A proline sits at the edge of this site on the bacterial recombination protein RecR, offering a binder a small, rigid, nonpolar ring to pack against.

Target sequence: MTDQADCINCNDPSRKMNIICVVETQQDVFYVEKSGYRGIYHVLDGLVSPLDGIGEDDLNINNLLNRLISVDEVILALPFSVEGEATSYLIKDKIKQFNVKISRPAKGLPAGIGIEYVDKFTLQNSFDERVEIDD

Starting binder: NRKEELIKKYEKELKSFEKFEKSFEKAYKKAKKKGNEKKAKSLLKSYEIIVDIYFERLKRLLLEILEQ

That proline, P50, and its neighbor L51 lay against the binder's first helix. The second helix ran across the target's V82, A86, Y89 and L90, with lysines and an arginine reaching acidic residues nearby. Every mutation below was made in the binder, on the running best at the time. The structures and outcomes are all computed predictions, with no affinity measurements behind them.

## Round 1: K38R

K38, on the binder's second helix, formed a salt bridge with the target's D57. Against the running best, K38R likely tied on binding. Arginine keeps the positive charge, but the variant could not be placed reliably on the target, so the fate of the bridge was unclear. The lysine stayed.

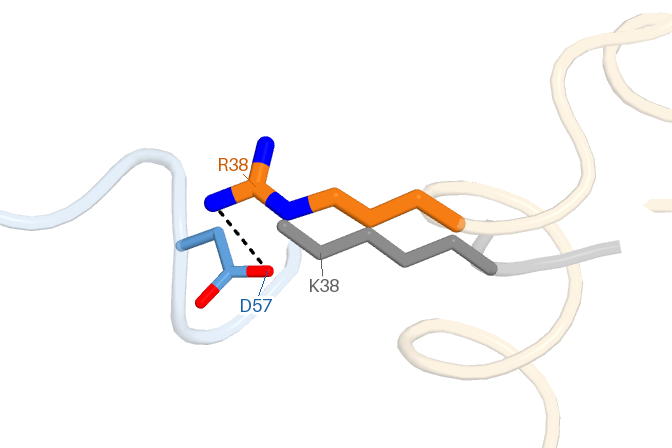
K38R beside the target's D57, with the old side chain in gray, the new one in orange and target residues in blue. Here and below, any dashes link polar atoms that lie close in one sampled model; a bond that most other predictions lack is treated as absent in the text.

## Round 2: K38V+I50L

This pair changed the same lysine along with I50, which rested on the target's P50, V82 and A86. Predicted binding deteriorated. Valine cannot form a salt bridge and leucine branches differently from isoleucine, but with two changes and no trustworthy pose, the cause remained open.

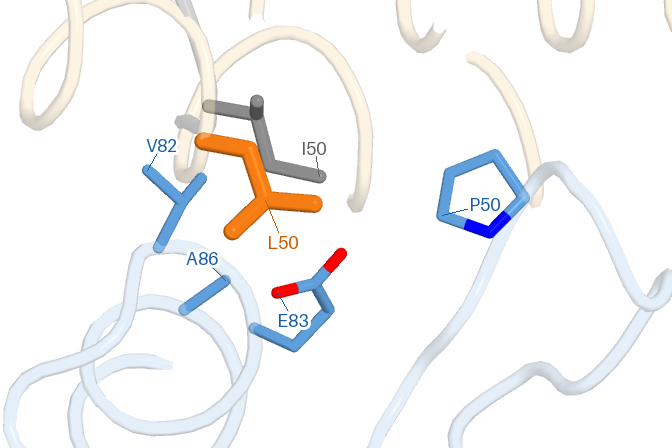
I50L, laid onto the earlier design's pose, with the target's P50, V82, E83 and A86.

## Round 3: K38R+I53Y

K38 again gave up its lysine link to D57, and the second helix's I53, nestled against the target's V82, E85 and A86, became tyrosine. With both mutations, binding would probably be compromised. The pose was again uncertain. Since K38R alone had tied, suspicion fell on the tyrosine, perhaps too bulky for that spot.

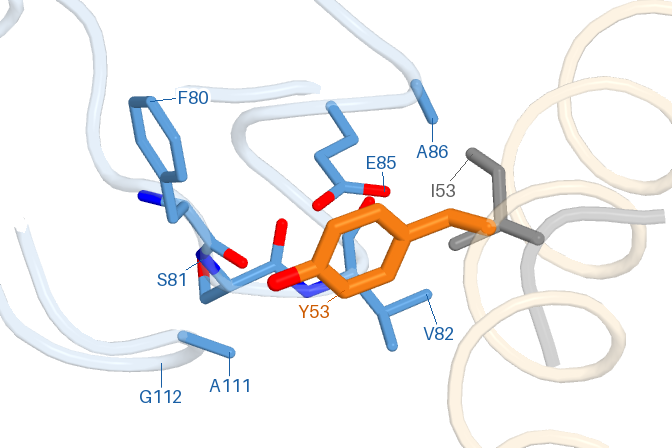
I53Y, laid onto the earlier design's pose, near the target's F80, V82, E85 and A86.

## Round 4: S23G+L66A

S23, on the first helix, leaned on the target's L51, while L66, near the binder's end, had no lasting target contact. The predicted effect on binding was strongly positive, and the pair entered the running best.

G23 only grazed P50 and L51, and the binder's S46 picked up a contact with the target's V48. Removing the serine side chain may have let the binder settle closer, though this round could not separate the two mutations.

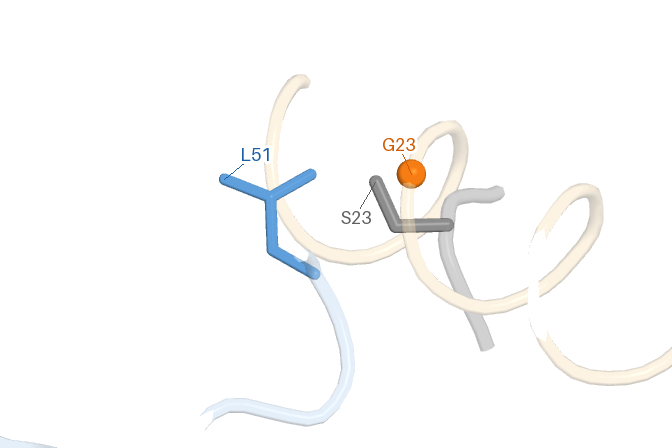
S23G next to the target's L51.

## Round 5: I50Y

The binder's I50, lying on P50, V82 and A86, became tyrosine. The variant was predicted to bind worse.

Y50 kept those partners, added the target's V48 and E83, and hydrogen-bonded to the V48 backbone. However, the binder's S46 lost V48, and its S42 lost a hydrogen bond to the target's E56 backbone. The large ring seems to have gained contacts at its neighbors' expense.

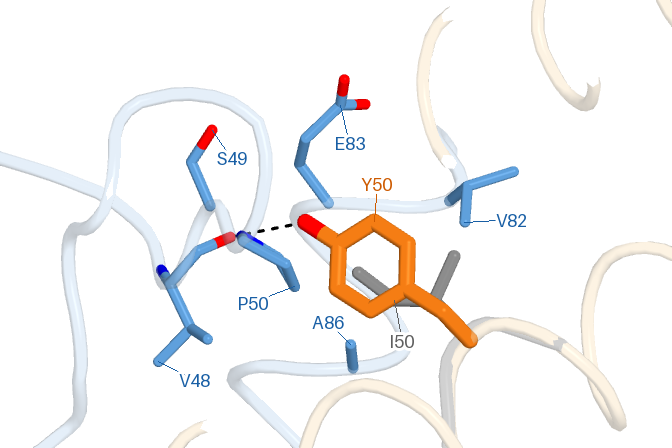
I50Y among the target's V48, P50, V82, E83 and A86.

## Round 6: K38Y+I50V

These mutations replaced the lysine paired with D57 and the isoleucine covering P50, V82 and A86. Against the running best, they likely lost on binding by a wide margin.

Y38 hardly reached D57, the shorter V50 no longer touched A86, and S46 came off V48. Lost charge pairing and thinner packing could both have contributed.

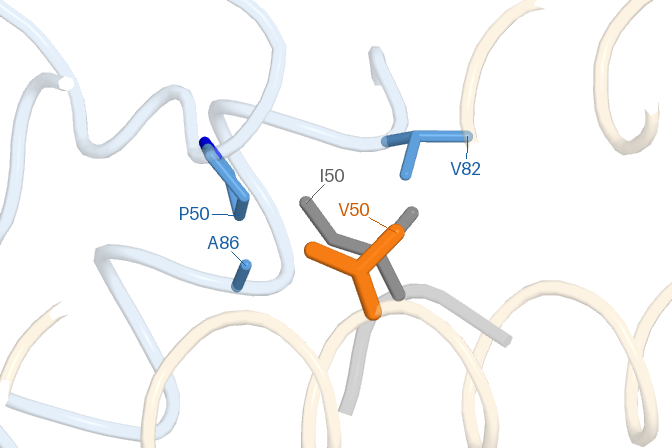
I50V with the target's P50, V82 and A86.

## Round 7: K9E

K9, early in the first helix, had no persistent contact with the target. After K9E, computed binding remained comparable. The glutamate found no partner either, which probably explains why reversing the charge mattered so little. It was not kept.

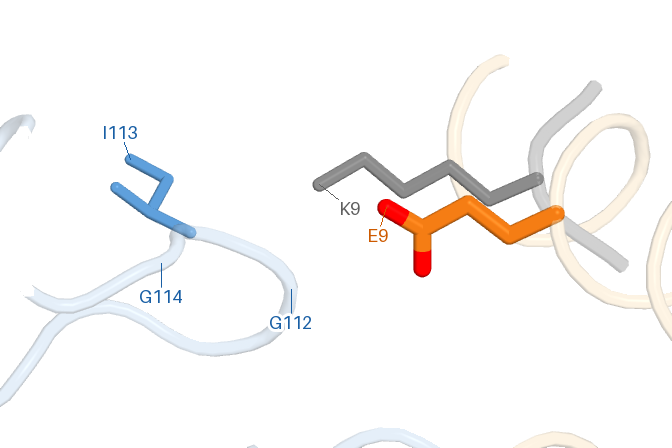
K9E with the target's G112, I113 and G114.

## Round 8: F20M

The first helix's F20 packed against the target's P50. With methionine there, binding would probably be improved, and F20M joined the running best.

M20 still lay on the proline, while the binder's K19 now met L51 and its Y47 met P50. A slimmer, flexible side chain may have let these neighbors close in. The gain came despite the loss of K38's salt bridge to D57.

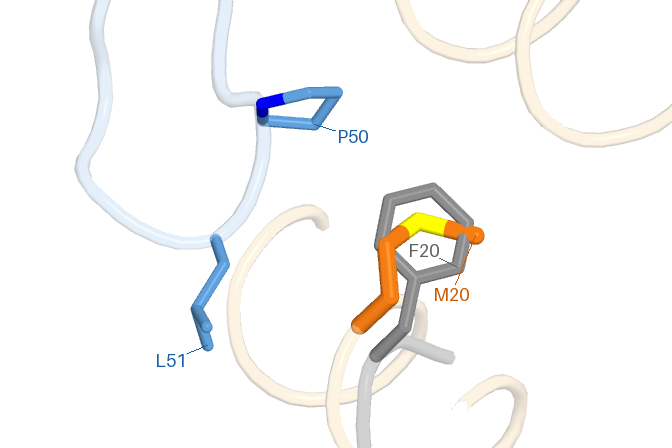
F20M beside the target's P50 and L51.

## Round 9: K45R

By now K45, on the second helix, bridged to the target's E56 and touched L90. The modelled effect of K45R on binding was neutral, so lysine remained.

Arginine kept both interactions and packed against E56 as well, but its charge came close to the target's K94. A small gain and a small repulsion may have cancelled.

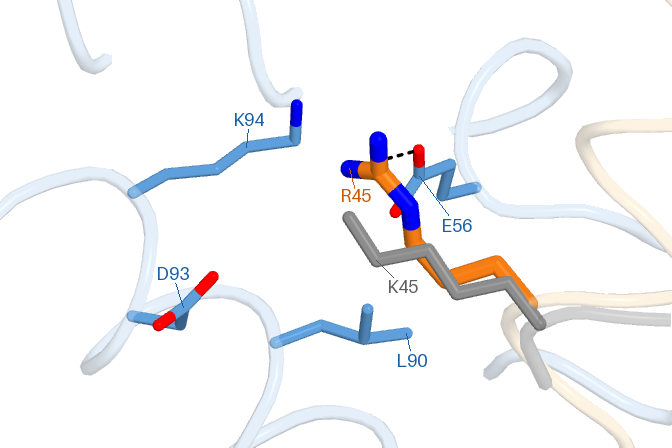
K45R with the target's E56, L90, D93 and K94.

## Round 10: F24M+K39R

The binder's F24 sat on P50, and its K39 both hydrogen-bonded to the target's G53 backbone and bridged to D58. The double variant was predicted to bind far worse.

Both new residues kept their predecessors' contacts, yet S46 lost V48 and Y47 lost P50. That suggests looser packing around the proline, but neither mutation could be singled out.

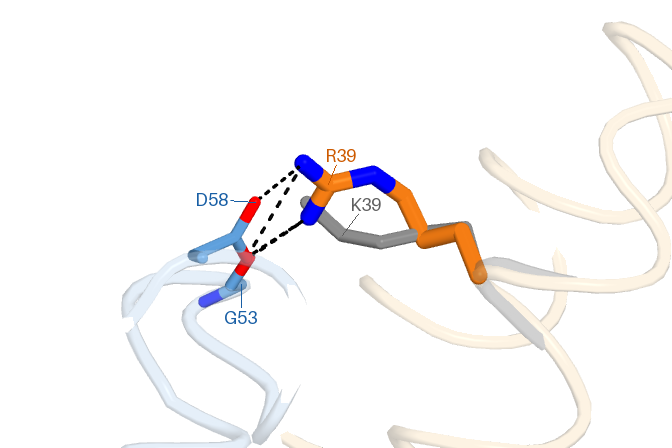
K39R with the target's G53 and D58, the old binder laid onto the new pose.

## Round 11: S46W

S46, a small residue on the second helix, touched only the target's V48. Against the running best, S46W likely lost on binding.

Tryptophan reached V48, Y89 and L90 and hydrogen-bonded to E56, and K38 regained D57. But the binder's K45 lost L90, and its I49 lost both A86 and L90. The indole was probably too large, crowding out existing packing.

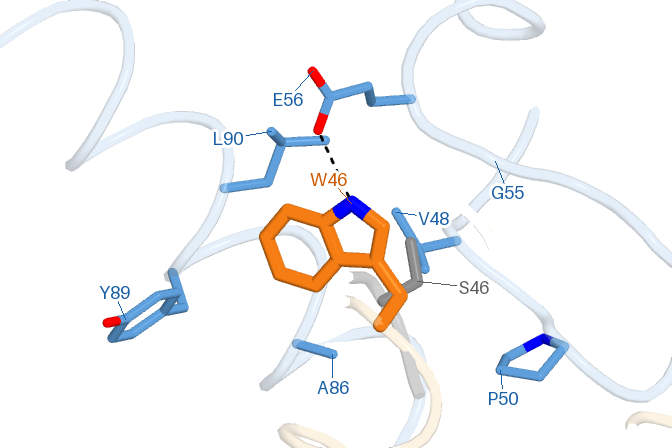
S46W among the target's V48, E56, A86, Y89 and L90.

## Round 12: I50L

The isoleucine on P50, V82 and A86 became leucine, this time alone. Predicted binding remained comparable, and isoleucine stayed.

L50 held the same partners, as might be expected from a side chain of equal size. That hints that K38V caused the loss in round 2, although the surrounding design had since changed.

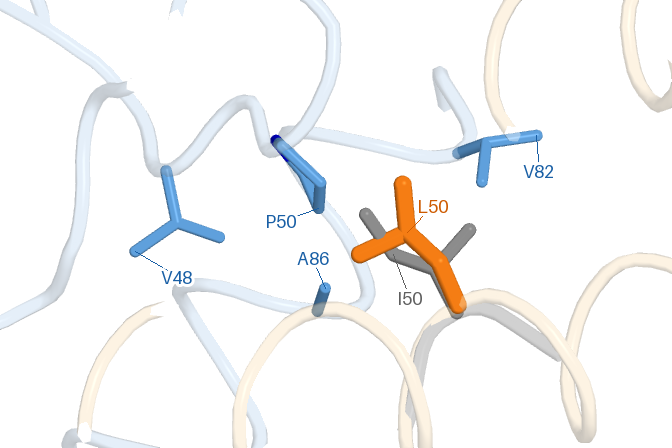
I50L with the target's V48, P50, V82 and A86.

## Round 13: K19R+S46E

The binder's K19 rested on L51, and its S46 on V48. If both were mutated this way, binding would probably be badly compromised.

R19 all but left L51. E46 traded V48 for the target's G55 and a hydrogen bond to the E56 backbone, while S42 lost its own bond to that backbone. The new carboxylate also lay near that of E56. Repulsion is a plausible cause, but K19R may share the blame.

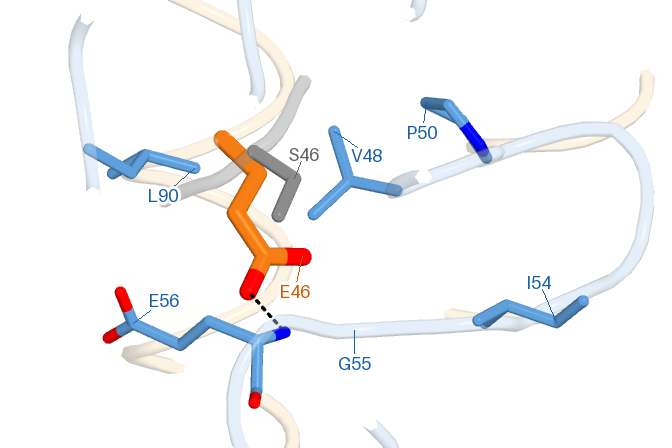
S46E near the target's V48, G55, E56 and L90.

## Round 14: G23S

G23, which just brushed P50 and L51, went back to serine. The predicted effect on binding was strongly negative.

Serine packed on L51 again, so the contacts alone did not explain the loss. Even a small side chain may hold the first helix away from the target here. With A66 still present, this pointed to the glycine as a major source of the gain in round 4.

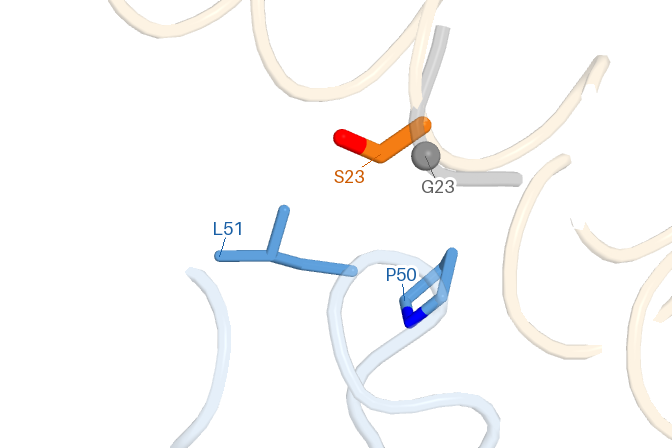
G23S against the target's P50 and L51.

## Round 15: S46I

S46, with V48 still its only target partner, became isoleucine. This variant was predicted to bind better and became the running best.

I46 touched the target's V48, P50, G55 and L90. In addition, M20 reached L51, K38 recovered D57, and S42 gained a hydrogen bond to E56. Isoleucine apparently filled a largely nonpolar space that serine left open, without tryptophan's bulk or glutamate's charge.

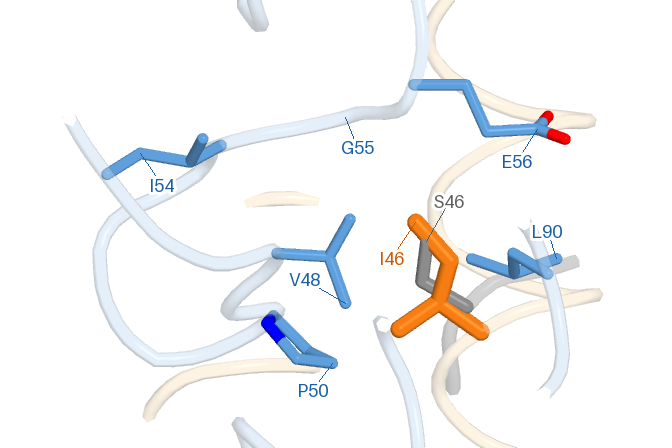
S46I among the target's V48, P50, G55 and L90.

## Round 16: I50E

The binder's I50, still on P50, V82 and A86, became glutamate. Against the running best, I50E likely won on binding, and it was kept.

E50 retained those contacts, presumably through its nonpolar stem, despite lying near the like-charged E83 of the target. The binder's F24 gained a backbone-to-backbone hydrogen bond with P50, while M20 lost L51. A subtle repositioning may have helped, but the contacts do not fully explain why an acid was favored here.

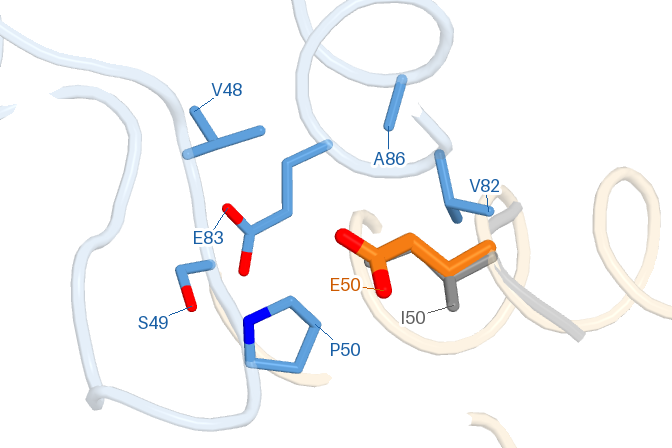
I50E with the target's P50, V82, E83 and A86.

## What the target wants

The best design overall carried F20M+S23G+S46I+I50E+L66A. Its modelled interface was confident, and its predicted binding was far better than the starting binder's.

Final binder: NRKEELIKKYEKELKSFEKMEKGFEKAYKKAKKKGNEKKAKSLLKIYEIEVDIYFERLKRLLLEIAEQ

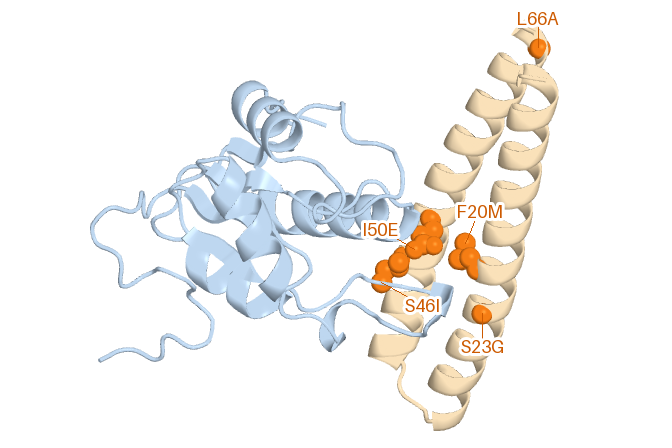
The final complex, with the target in pale blue, the binder in pale orange and side chains that differ from the start as orange spheres.

The predictions favor a close fit around the target's P50 and L51. On the binder, that means glycine at 23, methionine over phenylalanine at 20, and a medium-sized hydrophobic residue at 46, with F24 and Y47 also on the proline. Position 50 did best with a side chain spanning P50, V82 and A86. Glutamate led and leucine matched isoleucine, whereas tyrosine fell behind, as did valine in a double mutant.

Farther along the binder, I49, I53 and Y54 covered the target's patch of V82, A86 and Y89. Positive residues at 38, 39, 45 and 57 paired with the target's D57, D58, E56 and E85, respectively, and no swap of lysine for arginine brought a predicted gain.

The predictions argue against restoring serine at 23, against large rings at 46, 50 and probably 53, and, less surely, against an acid at 46 beside the target's E56. They favor side chains that fill the available space while leaving their neighbors' contacts largely intact.